The target was the DNA repair protein RadC from Sphingopyxis, possibly a single domain of it: MARHLLRPLFEDGRETLLLAGFDAFERLVRLECVDGDATGRCVIPTRSWRTLLDGGIATVIMAHNHPSGIALPSDTDIGTTHNAALFLRTLGVDLVDHLIFVADGHFSFRTAEML

The starting binder was a nanobody, numbered here sequentially along its chain: QVQLVESGGGLVQAGGSLRLSCAASRRNSIILAMAWFRQAPGKEREFVAKIIWVLGSTTYGDSVKGRFTISRDNAEYLVYLQMDSLKPEDTAVYYCAARAYRPSIRRPSEFDYWGQGTQVTVSS

This is the structural model for those sequences.
Amino acid sequence: MARHLLRPLFEDGRETLLLAGFDAFERLVRLECVDGDATGRCVIPTRSWRTLLDGGIATVIMAHNHPSGIALPSDTDIGTTHNAALFLRTLGVDLVDHLIFVADGHFSFRTAEML
Amino acid sequence: QVQLVESGGGLVQAGGSLRLSCAASRRNSIILAMAWFRQAPGKEREFVAKIIWVLGSTTYGDSVKGRFTISRDNAEYLVYLQMDSLKPEDTAVYYCAARAYRPSIRRPSEFDYWGQGTQVTVSS
């Protein structure tokens, strides 16, 4: 479900991070793009969390793309994912997965047991 | 639900410019992408330009690359098509389209919402 919804959003080019917020019924409520002009730091800006989590969010999925074609997460990806999971947990929100898309494949943190 | 209303069509001489606008109104939907298509008399509908809403990334049909620009006003749910260096071959009805997520649809896979179209006529 989430993979089919999110993959088409990464059509071209630059590495971008999306945050998808779902309610308790697994319905998509909000999408937030972490700006590509941000320096690619390992910390998602507070504004992005505030916008995403405004009301009714029970779970989050992170998604981004690797234009390189290598689906494996970088050390920065791993660090960012763990920090996000810890932060969301303090708010009672579950980070369900982080998906990395490449042209004809993906990596899932959940499936790889890295979450 | 998404409702789309186009405006800005008209008659223009070759080499001229026009700007089309599309206003989207939505309830219980998240806009995923918006696009322009066109259809000339006797021809199949043709993809013109697309913008992925949340990311802002754009894609163009080969026949309009370099001449047309799609853009958006994110806060107002407006999409624009700036058409420059117009040719008689650009004469068509231009349609705004949207791909949107709804809670009742498991998997939105294509542009499901369409405007009524606006005529663009380019005279030689």

The site on RadC comprised a helical face (H4, L5, P8, L9), strand residues (T16, L18, V29 to C33) and loops carrying the charged E11, D12, R14, E26 and R27. The binder's CDR1 lay against target L28, V29 and L9, CDR2 stretched from target E11 to the strands, and CDR3 covered the helix and target R27 and L28. All structures and binding outcomes were computed, and none was tested by experiment.

Each round mutated the reference, the best binder up to that point. Mutations always refer to the binder.

Carrying I52R and V54M in CDR2, the binder was predicted to bind far worse than the starting reference. It could not be docked reliably. I52 had rested on target L9 and E11, and V54 on target L18, L31, E32 and C33. A charge beside leucine or a longer chain against the strands may have fitted poorly.

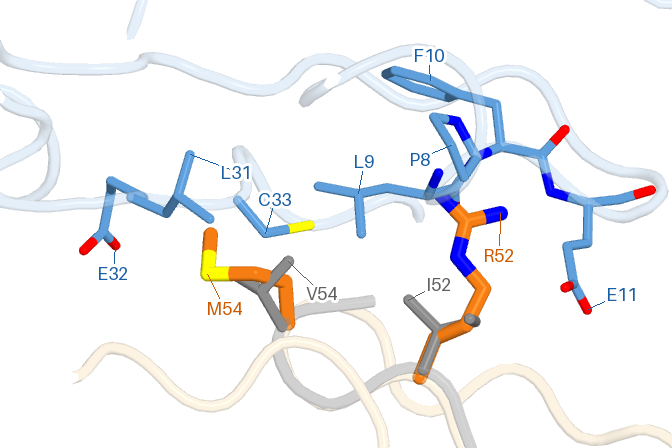
I52R and V54M overlaid on the reference pose near target L9, E11 and L31 to C33, with old side chains gray, new ones orange and the target blue. Throughout, dashed lines are the polar contacts of just the one model drawn; only those that persist from model to model count as bonds in the text.

The V54D and P108S variant's predicted affinity fell steeply, and its placement was uncertain. P108 in CDR3 had made no lasting contact, so suspicion fell on D54, which would put a carboxylate among the target's leucines and near its acidic E32.

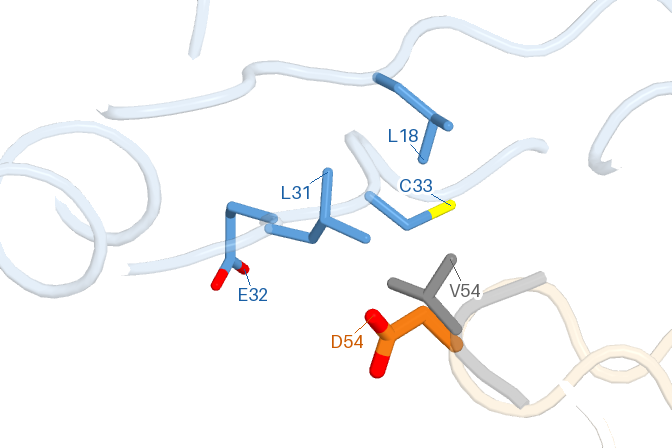
V54D overlaid on the reference pose beside target L18 and L31 to C33.

With I52Y, Y101F and R106P, modelled binding was greatly diminished. No dependable complex emerged. In CDR3, Y101 had packed on target L5 and L28 and hydrogen-bonded to the L28 backbone, while R106 only grazed target M1. Losing the hydroxyl, crowding position 52 or stiffening the loop could each have been responsible.

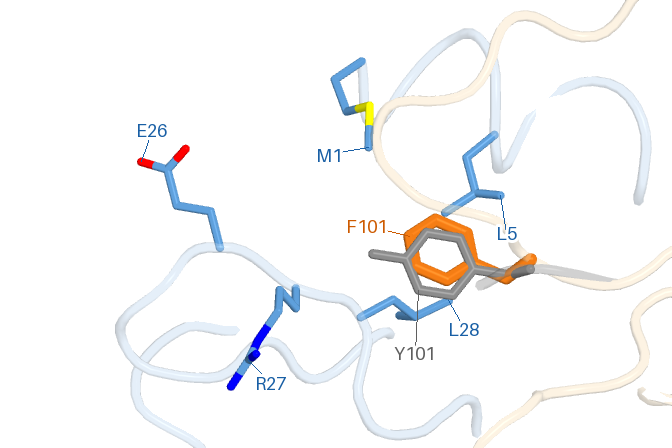
Y101F overlaid on the reference pose near target L5, R27 and L28.

Benchmarked against the reference, the P103Q and P108F variant ranked higher for predicted binding. Q103 traded proline's packing on target R27 for a hydrogen bond to the target's L28 backbone, and F108 reached target H4 and L5. Binder R106 also engaged target F25 and R27, while binder L32 and L55 left target L9. A hydrogen-bond donor and an aromatic cover for the helix were both plausible gains, and the pair was carried forward.

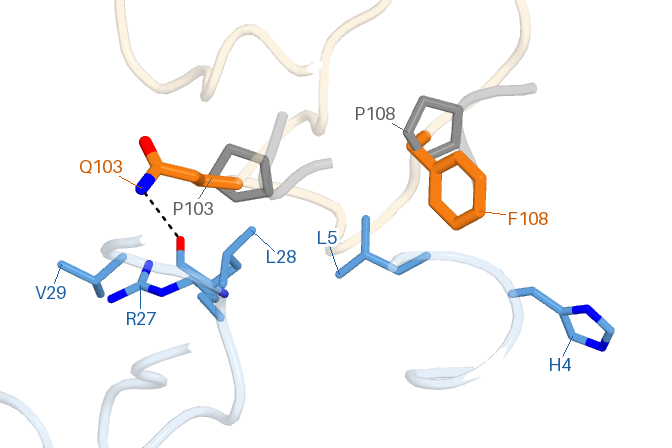
P103Q and P108F with target H4, L5, R27 and L28.

Carrying L55N, S57G and T59L in CDR2, the binder was predicted to bind better than the reference. L55 had touched target F10, T16, L18 and C33; N55 kept C33 and made a backbone hydrogen bond with target R14. G57 gave up serine's packing on target E11, while L59 replaced a hydrogen bond to E11 with packing on E11 and D12. Binder I52 also reached D12. The loop may have settled more comfortably, though no single mutation could be credited. All three were kept.

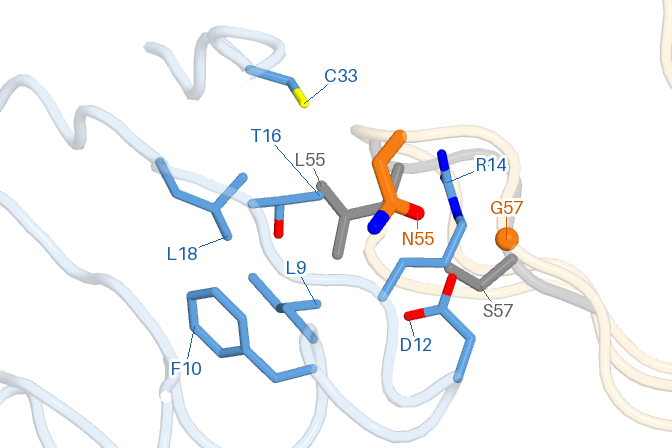
L55N and S57G near target F10, D12, R14, T16 and C33.

The K50L and F108W variant's computed affinity decreased sharply, leaving no trustworthy pose. Leucine could not maintain the salt bridge from K50 in CDR2 to target E11, and tryptophan may have been too large for phenylalanine's place on target H4 and L5.

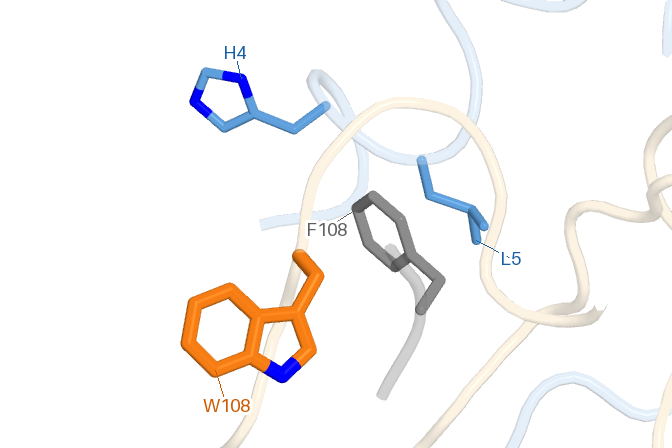
F108W overlaid on the reference pose beside target H4 and L5.

With R99Y and R106A in CDR3, predicted binding was enhanced. R99 had only brushed target P8, whereas Y99 packed on P8 and L9 and hydrogen-bonded to the target's L5 backbone. Tyrosine seemed well suited to a nonpolar helix face with an accessible backbone. Binder K50 and E110 gained contacts with P8, and binder L32 returned to L9. A106 surrendered arginine's contacts with target F25 to R27, including a salt bridge to E26. This variant became the reference.

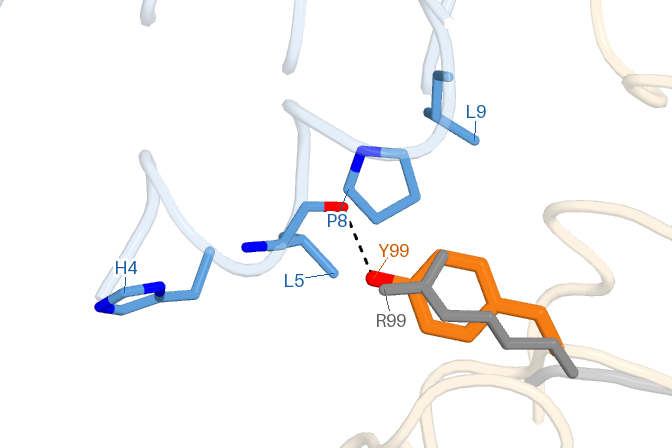
R99Y against target L5, P8 and L9.

Set against that reference, the A106R and F108P variant ranked lower for predicted binding. The restored arginine found no stable partner. P108 made a backbone hydrogen bond with target H4 but lost the ring's packing on H4 and L5, and binder Q103 and L32 let go of target L28 and L9. Removing the ring may have loosened the wider interface.

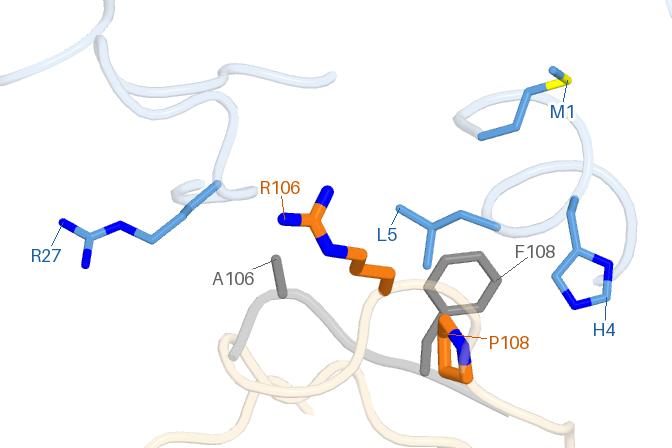
A106R and F108P near target H4, L5 and R27.

Carrying G56F and A106R, the binder was predicted to bind about as well as the reference, which stayed in place. In CDR2, F56 merely skimmed target R14, as glycine had. R106 regained its contacts with target F25 to R27, salt bridge included, without evident benefit. Unless the two mutations cancelled, this pointed to Y99 for the earlier gain and F108P for the preceding loss.

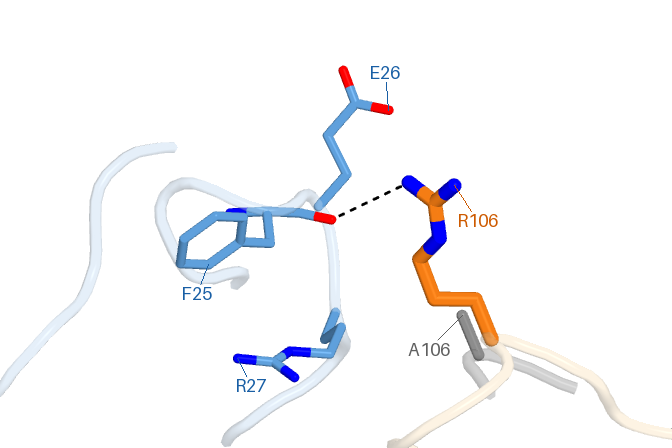
A106R beside target F25, E26 and R27.

The G56F, Y99R and F108P variant's predicted affinity decreased. F56 remained peripheral, R99 held target P8 but neither L9 nor the L5 backbone, and P108 had no persistent contact. Stripping both aromatic residues from the target helix was the likely cost.

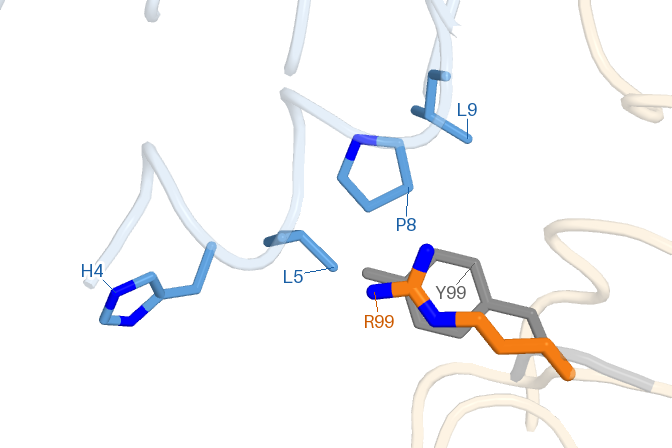
Y99R near target L5, P8 and L9.

With only G56F and F108P, modelled binding was diminished. F56 again hardly met target R14, P108 only brushed target L5, and binder Q103 and L32 lost their holds on target L28 and L9. Since G56F had appeared tolerated, the missing F108 ring was the probable cause, even with Y99 present.

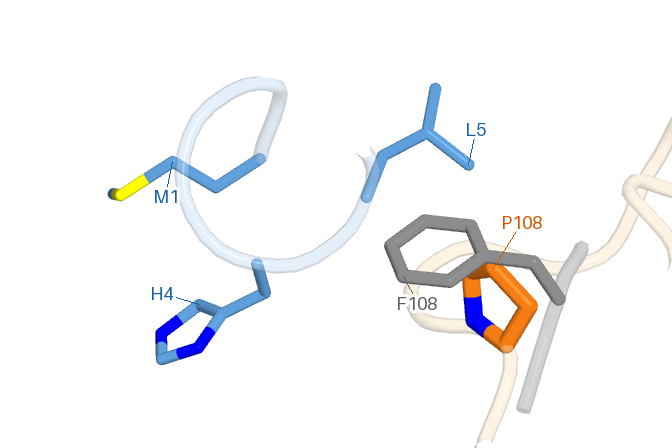
F108P near target H4 and L5.

Compared with the reference, the G57S and Y99L variant ranked far lower for predicted binding and gave no reliable complex. Leucine lacked the ring and hydroxyl that Y99 presented to target L5, P8 and L9. Serine had been accommodated at 57 in the starting binder, but might have crowded the altered CDR2 near target D12 and R14.

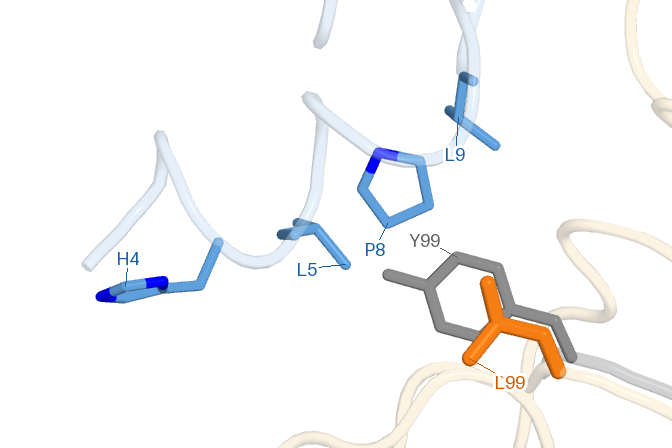
Y99L overlaid on the reference pose near target L5, P8 and L9.

Carrying V54I and F108R, the binder was predicted to bind worse than the reference. I54 touched the same target strand residues as valine. R108, however, left target H4 and L5, and binder Q103 lost its bond to target L28, again suggesting that the helix favored a nonpolar ring.

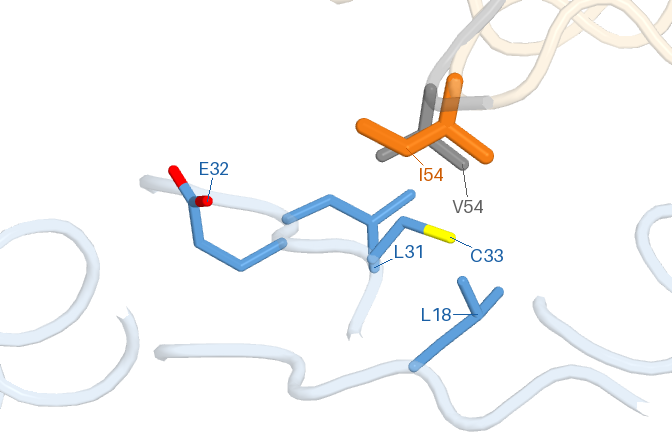
V54I against target L18 and L31 to C33.

The L59T and F108P variant's computed affinity dropped greatly. P108 scarcely reached target L5, and binder L32 and V54 lost target L9 and L18. The fall exceeded those of earlier F108P variants, hinting that L59 mattered. The contacts at 59 did not explain why, since both side chains only grazed target E11 in this comparison.

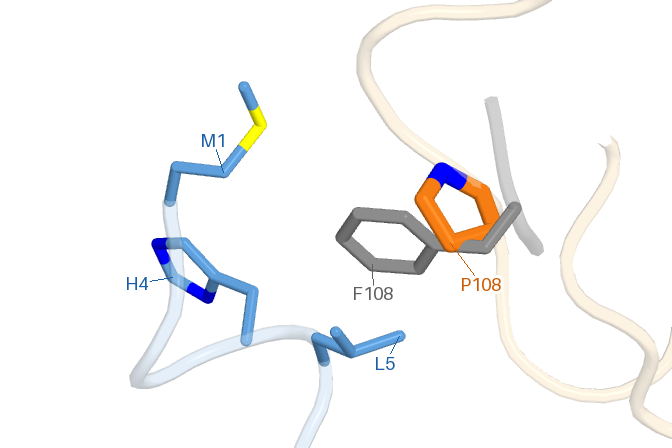
F108P beside target M1, H4 and L5.

With V54P, G57L and Y101R, predicted binding was severely diminished, and the binder's position was unresolved. Proline and leucine could have distorted CDR2 at the target strands and near target D12. R101 would replace the ring on target L5, R27 and L28 with a positive charge beside R27.

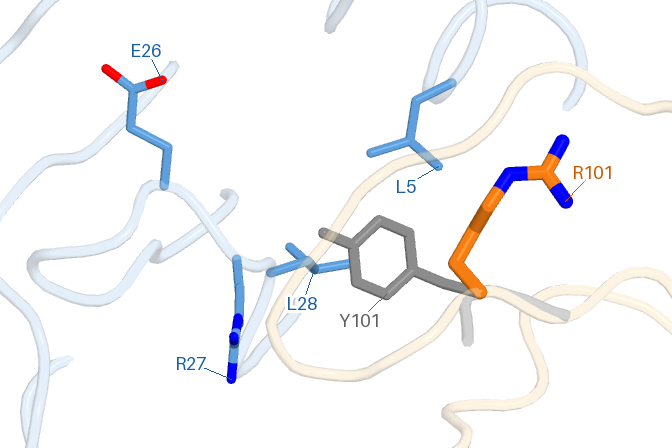
Y101R overlaid on the reference pose near target L5, R27 and L28.

Benchmarked against the reference, the V54W, T58R and S104Q variant ranked lower for predicted binding. W54 spread to target L9, F10, T16 and L17 and hydrogen-bonded to the L9 backbone, but left E32. Binder K50 and N55 lost target P8 and C33. R58 stayed marginal at target D12, and Q104 lost serine's faint touch on target R27. The larger ring may have displaced its neighbors, offsetting its broader reach.

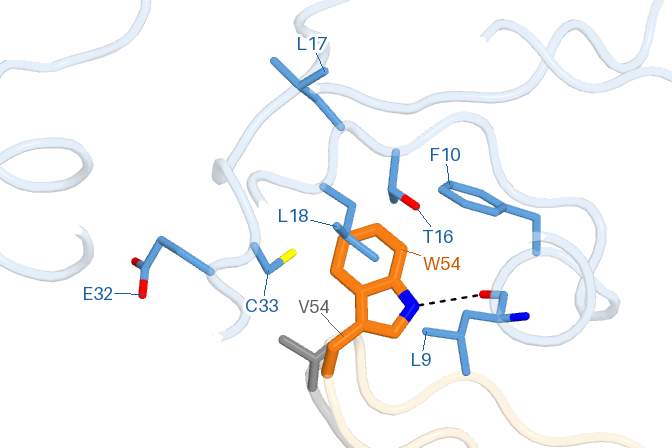
V54W among target L9, F10, T16, L18 and C33.

Carrying I52N, V54I and A106S, the binder was predicted to bind worse than the reference. N52 exchanged packing on target L9 and D12 for a hydrogen bond to the L9 backbone, and binder L32 also left L9. I54 lost target E32, while S106 stayed at the fringe of target R27. A polar bond probably did not repay uncovering the leucine.

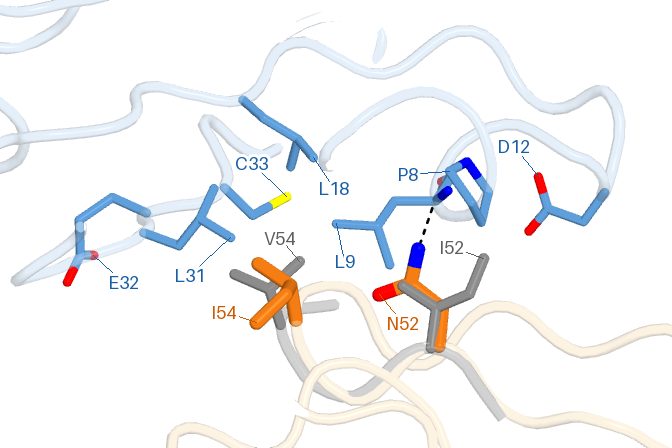
I52N and V54I near target L9, D12, L18 and L31 to C33.

The I30F, Y101D and F108L variant's predicted affinity decreased drastically. In CDR1, F30 kept target L28 but shifted from V29 to R30 and L31. D101 retained only packing on target L28, L108 failed to hold the helix, and binder Q103 lost its bond to L28. Removing both CDR3 rings from target L5 was a plausible cause.

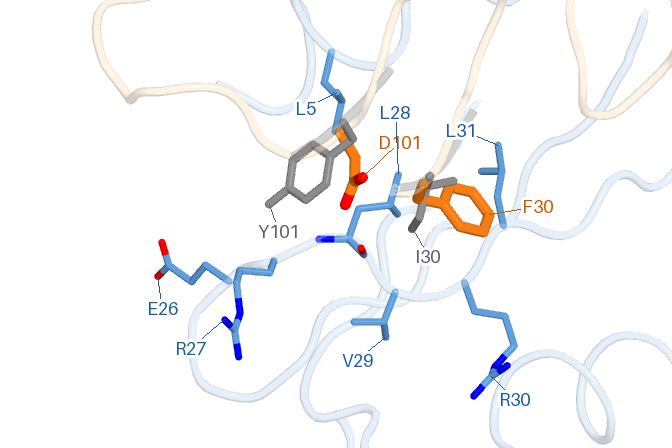
I30F and Y101D near target L5 and R27 to L31.

The best design combined L55N, S57G, T59L, R99Y, P103Q, R106A and P108F. It had a confidently modelled interface and was predicted to bind far better than the start: QVQLVESGGGLVQAGGSLRLSCAASRRNSIILAMAWFRQAPGKEREFVAKIIWVNGGTLYGDSVKGRFTISRDNAEYLVYLQMDSLKPEDTAVYYCAAYAYRQSIARFSEFDYWGQGTQVTVSS

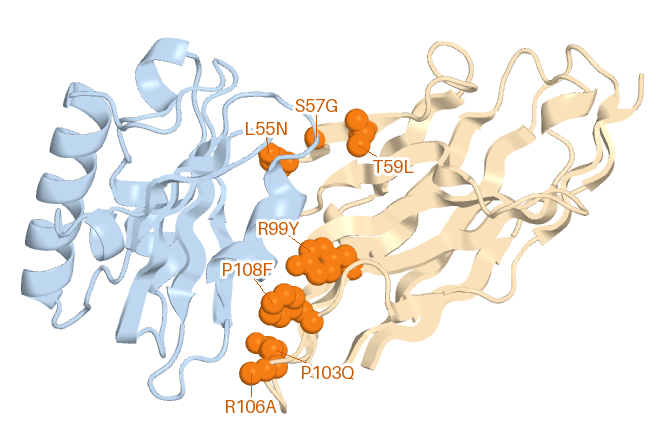
The final complex, with the target pale blue, the binder pale orange and the mutated side chains as orange spheres.

Overall, the predictions favored aromatic cover for the target helix: binder F108 on H4 and L5, Y99 on P8 and L9, and Y101 between L5 and L28. F108 had the most support, as every variant replacing it fared worse, though always alongside other mutations. The favored design also hydrogen-bonded to the target backbone, through Y99 at L5, Y101 and Q103 at L28, and K50 at P8, with K50 also pairing with target E11. Aliphatic side chains completed the interface: binder I30 on target L28 and V29, L32 and I52 on target L9, and a compact V54 on the strands, with N55, G57 and L59 kept as a set. Binder positions 56 and 106 appeared tolerant. The predictions disfavored variants that removed the CDR3 rings or K50, or put charge or extra bulk at 52 or 54, even where new contacts formed.